# Mutating a minibinder against a DUF302 domain-containing protein

An isoleucine sits on the face of a helix in a bacterial DUF302 domain-containing protein, a greasy side chain surrounded by acidic neighbours. That surface was the target for an 84-residue minibinder. None of these binders was made or tested: structures and outcomes alike were computed.

Target sequence: MKAILLVLTLYFLISCSQFQPAAQIYERTSPYSFDDTLLNLDIAISEQNYRIIHRSHIGQAVRDRGDDDFPLATITNFCNITYAKEMMQINPQLINEMPCFISVRQSGSDGVVVSTKLMDEDVADTKQSEFAKKINLNLKTIIGATIE

Starting binder: MTAKEKRLLKLFKEDSPWLFEDASPEEQAQIVRDAIEFLAEWYAMSKEERKRVKKLIKKASKSDDPDDKAFAAVAQQAFIHANQ

Predicted structure:
């Protein structure tokens, strides 16, 4: 019995380590086509007072290389300069979490999926935690508007 | 052209050069002004009007009519470069 408990404990520790997420992914299924979802996203970003910086049409780029049926996927990067300044003043290493992005992808049986990576809210610095919560609320608001 | 209009023209041409391919300098300026005016009208719209206009933009983007495609492209550029 003691050896069985040790083996079960070891499996639990290994499983925890293998499934622990590296980042908090937040995603929702869109009821719209890929192109209509992208238009909704552009509108939602604009209405949340963000500026789109860049769009990477990675699914189309794969299709252009000859894989004509590859699922469409686009990454939209956007920024608010005031928030970027605030972020850098709180912790300059947060530049590695910027710019904000939201992706839209075709995902087979899941249809069209709108997805982002949330900032880590569980940090000791209260200012950094409060900033992350503000940005995460904005990201969720944009995704909600995109699919409504 | 104002300084804002010159910045927007540059951004629009980088993103959608096809929209300007056969346009005179005067037509290029008018495309930018139309985008600015559309965006101002959009923010003055009610939520219900925005839903209707959003459906019209989506329908126009799928149309075979080049005038409809140009309208949808200008509206999309206005949203992409809002808050410049």
């Amino acid at each position: 019995m003691k050896a069985i408990l040790l083996v079960l404990t070891l499996y639990f520790l290994i499983s925890c380590s293998q499934f622990q997420p590296a980042a908090q992914i937040y995603e929702r299924t869109s009821p719209y086509s890929f192109d209509d979802t992208l238009l909704n996203l552009d509108i939602a970003i604009s209405e949340q007072n963000y500026r789109i910086i860049h769009r990477s049409h990675i699914g189309q780029a794969v299709r252009d290389r000859g894989d004509d049926d590859f699922p469409l996927a686009t990454i939209t990067n956007f920024c608010n300069i005031t928030y970027a300044k605030e972020m850098m003043q709180i912790n300059p290493q947060l530049i590695n979490e910027m710019p904000c992005f939201i992706s839209v992808r075709q995902s087979g049986s899941d249809g069209v999926v709108v997805s982002t990576k949330l900032m880590d809210e569980d940090v000791a610095d209260t200012k950094q935690s409060e900033f992350a919560k503000k940005i995460n609320l904005n990201l969720k608001t944009i995704i909600g508007a995109t699919i409504e | 052209m104002t300084a804002k209009e010159k910045r927007l023209l540059k951004l629009f041409k980088e993103d959608s050069p096809w929209l300007f391919e056969d346009a005179s300098p005067e037509e290029q300026a008018q495309i930018v002004r139309d985008a600015i005016e559309f965006l101002a009208e959009w923010y003055a719209m009610s939520k219900e009007e925005r839903k209707r206009v959003k459906k019209l933009i989506k329908k126009a983007s799928k149309s075979d009519d080049p005038d409809d495609k140009a309208f949808a492209a200008v509206a999309q550029q206005a949203f992409i470069h809002a808050n410049q």

The isoleucine, target I43, began in contact with binder W42, K54 and F79, from helices 2, 3 and 4 respectively. Its own helix also presented D36, L39, N40, D42, S46 and E47, while a nearby target strand carried R51 and I52. Each variant below was built from, and compared with, the best design so far, called the parent.

## N83T

The mutation was N83T, and the predicted hold on the target was tighter. In the binder's tail, the asparagine had hydrogen-bonded to the backbone of target S46 and Y50. Threonine instead rested against target R51 and bonded to the backbone of I52. Its compact pairing of hydroxyl and methyl may suit this spot, although the whole binder also shifted, giving up polar contacts with target E47. This variant became the parent.

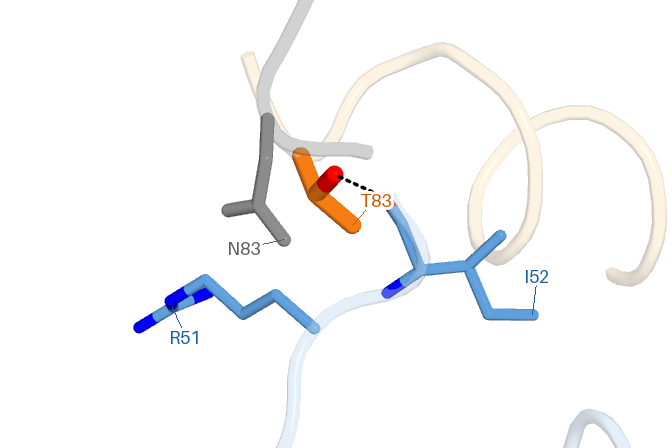
N83T near target R51 and I52, with the old binder laid onto the new pose, the old side chain gray, the new one orange and target residues blue. Here and below, any dashes link polar atoms that lie close in one sampled model; the text goes by what most predictions agree on, which may be fewer bonds.

## R50L and Q76I

According to the prediction, the R50L and Q76I variant bound far worse than the parent. It could not be placed reliably on the target. Binder R50, in helix 3, had only grazed the surface, while Q76, in helix 4, had touched target L39 and hydrogen-bonded to D42. Isoleucine cannot make that bond, a plausible cost, but either mutation could have been responsible.

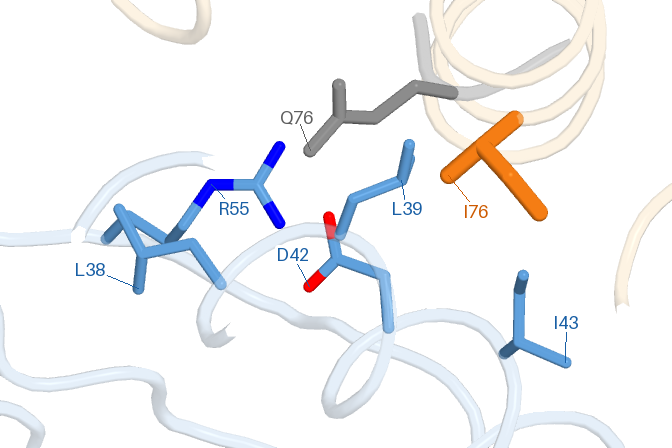
Q76I near target L38, L39, D42, I43 and R55.

## Y43K, S61F and Q76R

Swapped into the parent, Y43K, S61F and Q76R boosted predicted binding. In helix 3, binder F61 settled against target L39, which serine had hardly reached. Binder R76 turned the hydrogen bond with target D42 into a salt bridge, despite lying near the target's positive R55. Binder K43 lost the tyrosine's contact with target R51.

The binder shifted again, restoring bonds from its W42 and R50 to target E47. Covering a leucine and pairing with an acid both make chemical sense, but no mutation was tested alone. All three were carried forward.

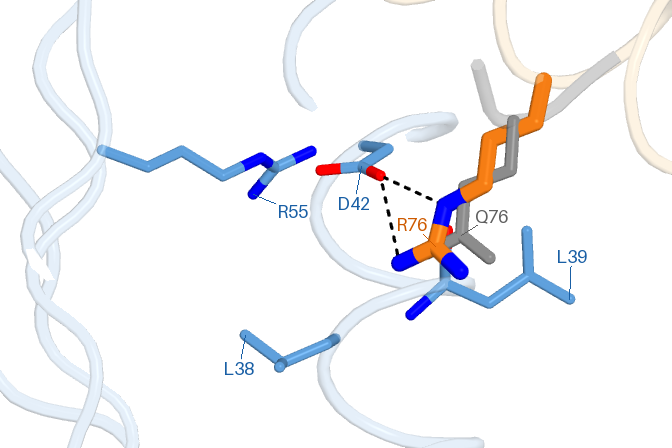
Q76R near target L38, L39, D42 and R55.

## K58R

With K58R, the modelled hold on the target was neither tighter nor looser. In helix 3, arginine kept the lysine's contact with target L39 and hydrogen bond to N40, and also reached D36. Meanwhile, binder I80 and T83 lost backbone hydrogen bonds to the target strand, perhaps offsetting that gain. The parent kept its lysine.

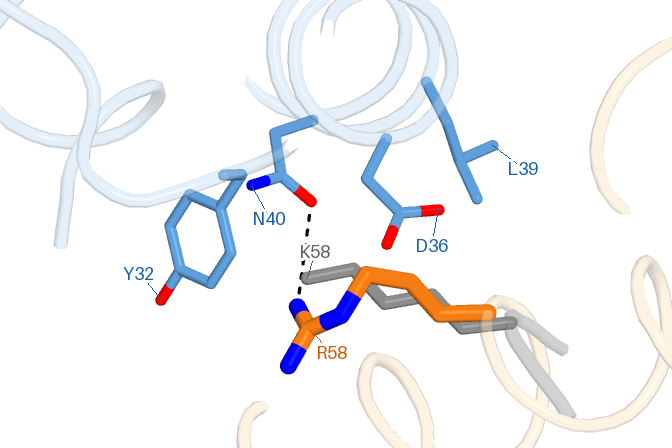
K58R near target Y32, D36, L39 and N40.

## K54R and T83S

The K54R and T83S variant was predicted to bind far worse than the parent, with no dependable binding arrangement. Binder K54 had lain against target I43. By this stage, binder T83 hydrogen-bonded to target S46 and nestled against N49 and Y50. Serine lacks threonine's methyl and arginine has a bulkier tip than lysine, so either could have disturbed the fit.

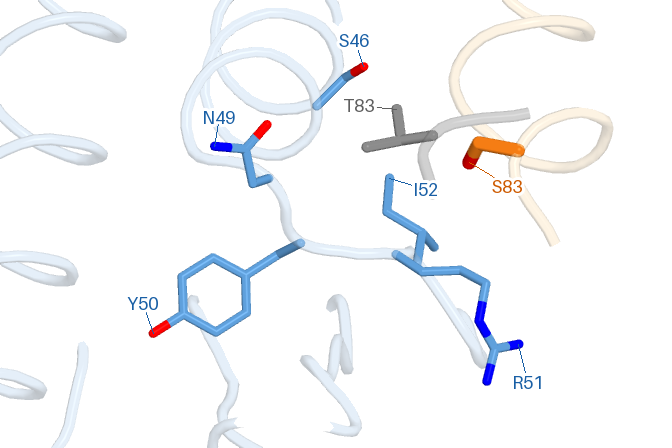
T83S near target S46, N49, Y50, R51 and I52.

## F79N

Introduced alone, F79N severely impaired predicted binding. The binder's phenylalanine had covered target I43 and S46, and without it no convincing complex emerged. A small, polar asparagine probably could not replace the broad nonpolar face that the ring offered the target's isoleucine.

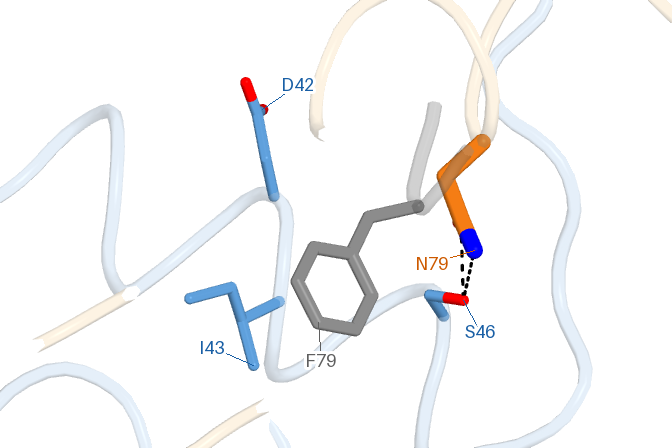
F79N near target D42, I43 and S46.

## R7N, L39T and F61V

The binder mutations were R7N, L39T and F61V, and the computed hold was far looser. The variant's position on the target was uncertain. Binder R7, in helix 1, had sat near target R51, and the binder's own L39 had only brushed target S46. Binder F61 had covered target L39, which valine may be too short to reach, though the three effects could not be separated.

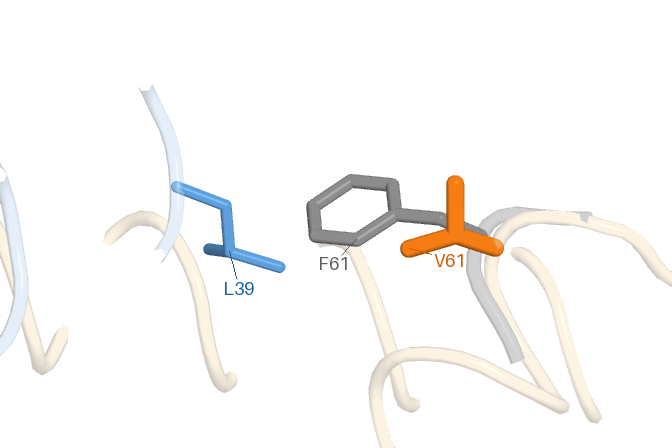
F61V near target L39, with the variant laid onto the earlier design's pose.

## R76V

According to the prediction, the R76V variant bound worse than the parent. Arginine had both leaned on target L39 and formed a salt bridge with D42, whereas valine scarcely reached either. Removing a positive charge near target R55 apparently did not repay that loss, suggesting that this position benefits from reach and a polar tip.

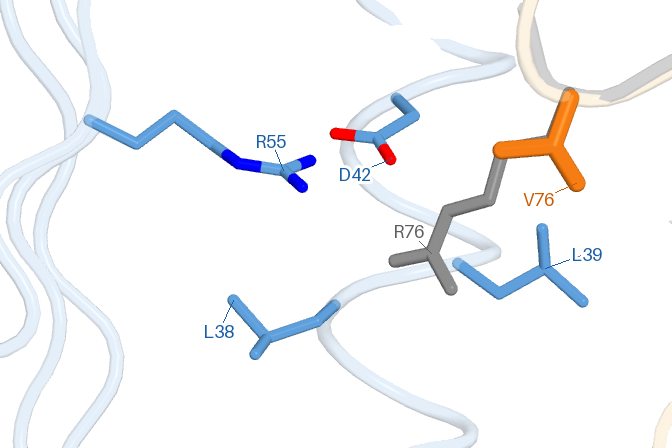
R76V near target L38, L39, D42 and R55.

## R7W

Placed in the parent, R7W impaired predicted binding. Binder R7 had been close to target R51, so the mutation removed a possible repulsion. However, tryptophan made little contact there, and binder T83 and Q84 lost their backbone hydrogen bonds to that same target arginine. Disturbing the tail may have outweighed any electrostatic relief.

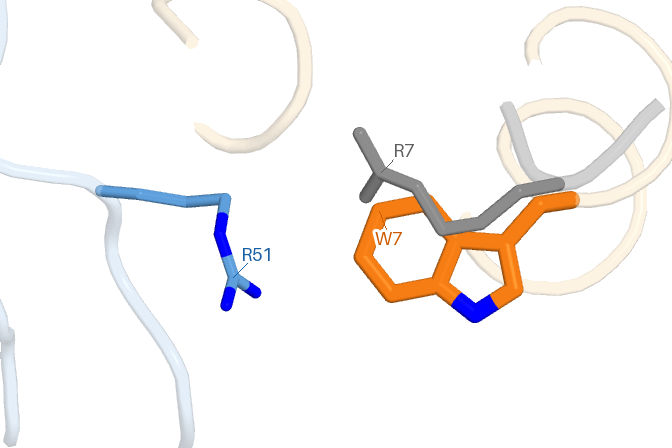
R7W near target R51.

## W42F and I57L

With W42F and I57L, the predicted hold tightened. Binder F42 stayed against target I43 and E47, although it lacked tryptophan's hydrogen bond to E47. In helix 3, binder L57 touched target L39 less than isoleucine had.

The gains appeared elsewhere: binder K43 bonded to the backbone of target S46, binder K54 formed a salt bridge with target E47, and binder K58 met target D36. The tail lost backbone bonds to target R51. The smaller ring may have let its neighbours settle closer, but the credit belongs to the pair, and both entered the parent.

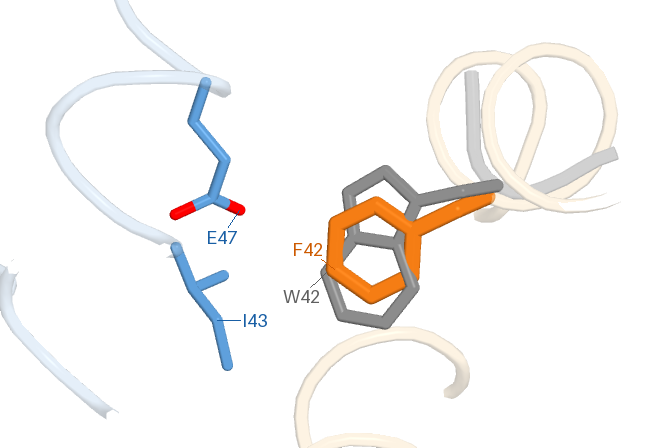
W42F near target I43 and E47.

## K58R again

In this new background, the K58R variant was predicted to bind better than the parent. Arginine retained the contacts with target D36, L39 and N40 and added one with Y32, plausibly through its longer reach and flat tip. Unlike the earlier attempt, it cost no contacts elsewhere, so the mutation's value seemed to depend on its surroundings. R58 was carried forward.

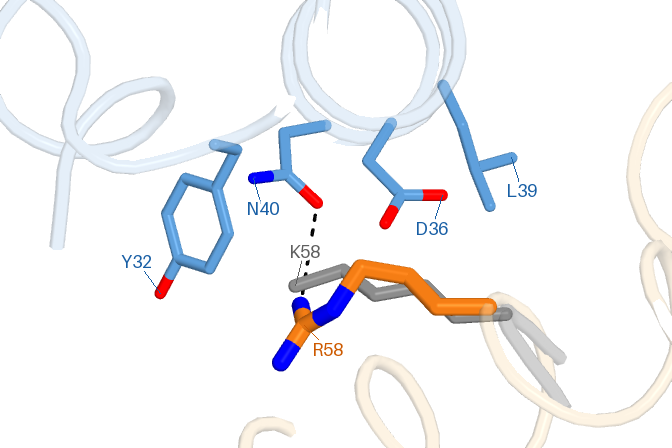
K58R beside target Y32, D36, L39 and N40.

## F79Y and I80W

Swapped in together, F79Y and I80W sharply impaired predicted binding and left no trustworthy placement. In helix 4, binder F79 had contacted target I43 and S46, while binder I80 had fitted against target D42 and I52. An added hydroxyl and a much larger side chain may have crowded this surface, though neither was examined separately.

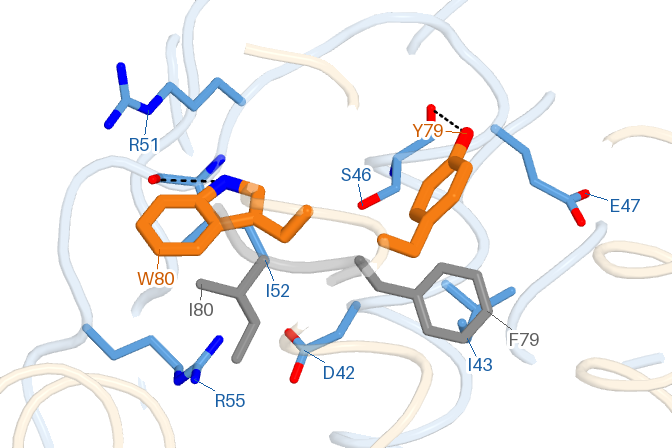
I80W and F79Y near target D42, I43, S46, E47, R51, I52 and R55.

## R50M, F61I and K62A

The mutations were R50M, F61I and K62A, and the expected hold was far looser. No well-defined complex was found. Helix 3 lost the charges behind two salt bridges, binder R50 to target E47 and binder K62 to target D36, along with the ring over target L39. Any of these losses could have mattered.

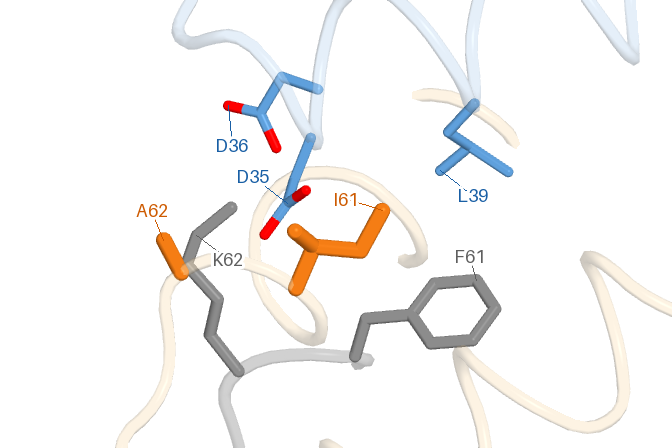
F61I and K62A near target D35, D36 and L39.

## I80Q

According to the prediction, the I80Q variant bound worse than the parent. Glutamine kept isoleucine's contacts with target D42 and I52, adding a hydrogen bond to D42 and a backbone bond with I52, while binder T83 lost its close fit against target S46. These contacts do not readily explain the decline. One possibility is that the new bonds failed to repay the cost of taking a polar amide out of water.

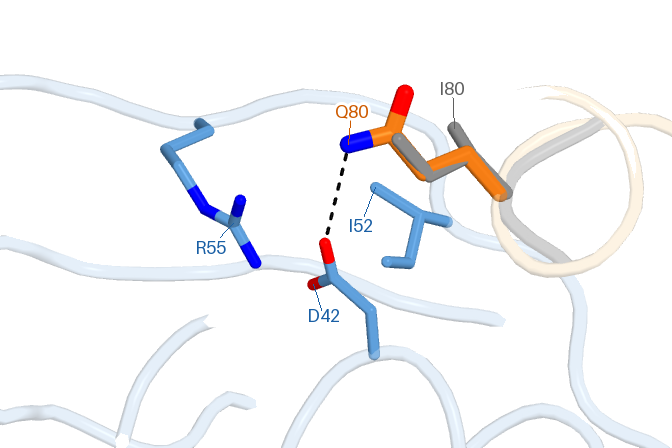
I80Q near target D42, I52 and R55.

## K43Y, R76G and H81D

Added to the parent, K43Y, R76G and H81D greatly weakened modelled binding, and the binder's placement became unreliable. Binder K43 had bonded to the backbone of target S46, and binder H81 had only skimmed target R51. Glycine at binder position 76 removed the side chain that engaged target L39 and D42, and may also have loosened helix 4. That made it a reasonable suspect, though an unproven one.

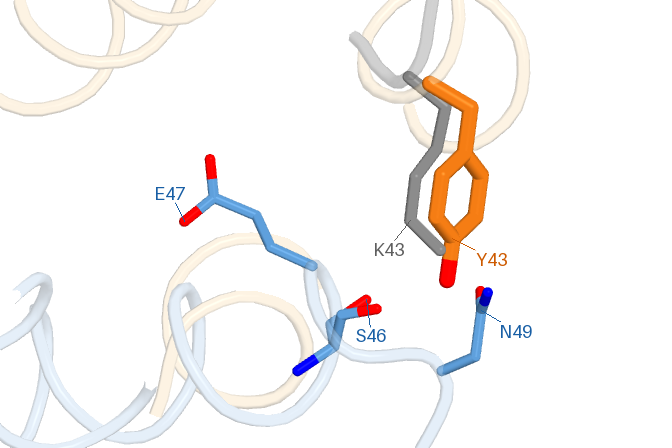
K43Y near target S46, E47 and N49, with the variant laid onto the earlier design's pose.

## L57Y and I80E

With L57Y and I80E, the predicted hold became far looser. Locally, both looked useful: binder Y57 reached target L39 and I43, and binder E80 stayed against target I52 while forming a salt bridge with R55. But binder R76 lost its grip on target L39 and D42, and binder R58 left target Y32. Placing an acid near target D42 may have upset the local charge pairing, although the bulkier tyrosine could also have contributed.

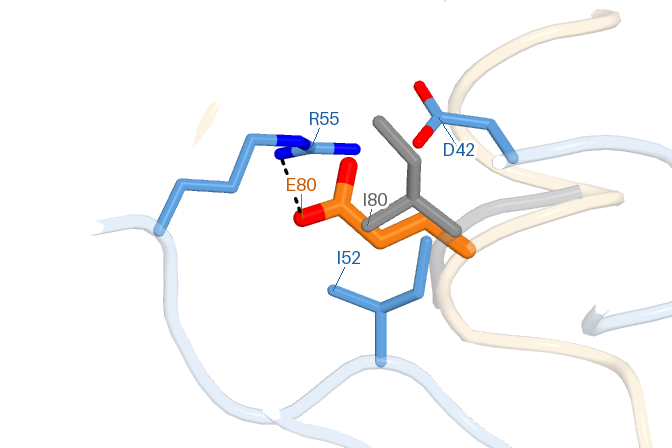
I80E near target D42, I52 and R55.

## T83G

The T83G variant was computed to bind worse than the parent. Threonine had hydrogen-bonded to target S46, rested against S46 and N49, and in this parent made a backbone bond to R51. Glycine only brushed target Y50 and R51. Without a side chain, this position probably let the tail move more freely.

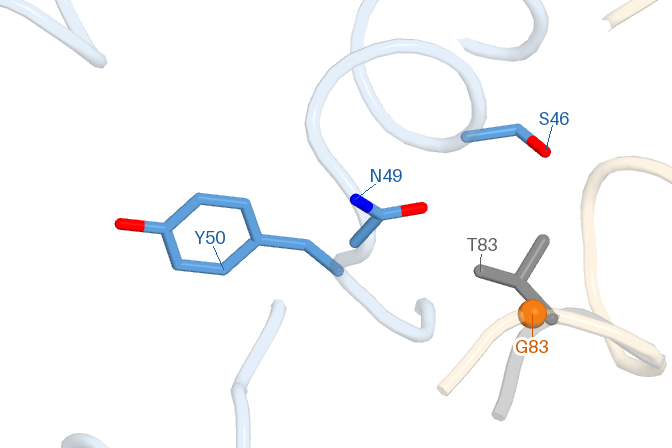
T83G near target S46, N49 and Y50.

## The final design

The best design came from the second K58R variant and carried W42F, Y43K, I57L, K58R, S61F, Q76R and N83T. It was predicted to bind far better than the starting binder, with a confidently modelled interface.

Final binder: MTAKEKRLLKLFKEDSPWLFEDASPEEQAQIVRDAIEFLAEFKAMSKEERKRVKKLLRKAFKSDDPDDKAFAAVARQAFIHATQ

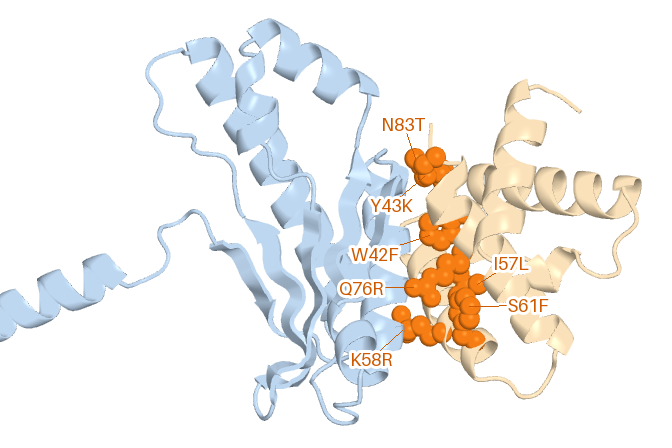
The whole final complex, with the target pale blue, the binder pale orange and side chains that differ from the start shown as orange spheres.

## What this target wants from a binder

The predictions favored a nonpolar centre: binder F42 and F79 over target I43, binder F61 over target L39, and binder I80 against target I52. The clearest evidence came from binder positions 79 and 80, where single polar replacements weakened predicted binding, drastically so for F79N.

Around that centre, they favored long, positive side chains facing the target's acids. Binder R76 paired with target D42, and binder R58 spanned target Y32, D36, L39 and N40. Salt bridges from binder R50 and K54 to target E47, and from binder K62 to target D36, extended this rim, though none was tested alone. At binder position 83, threonine served the target's loop and strand better than asparagine or glycine.

The predictions argued against short, nonpolar residues at binder position 76, polar ones at 79 and 80, and tryptophan at 7. Smaller branched residues at 61 and extra bulk at 79 and 80 also fared poorly, but were tried only in combinations. A new hydrogen bond or salt bridge did not guarantee better predicted binding, so each is worth weighing against the contacts lost elsewhere.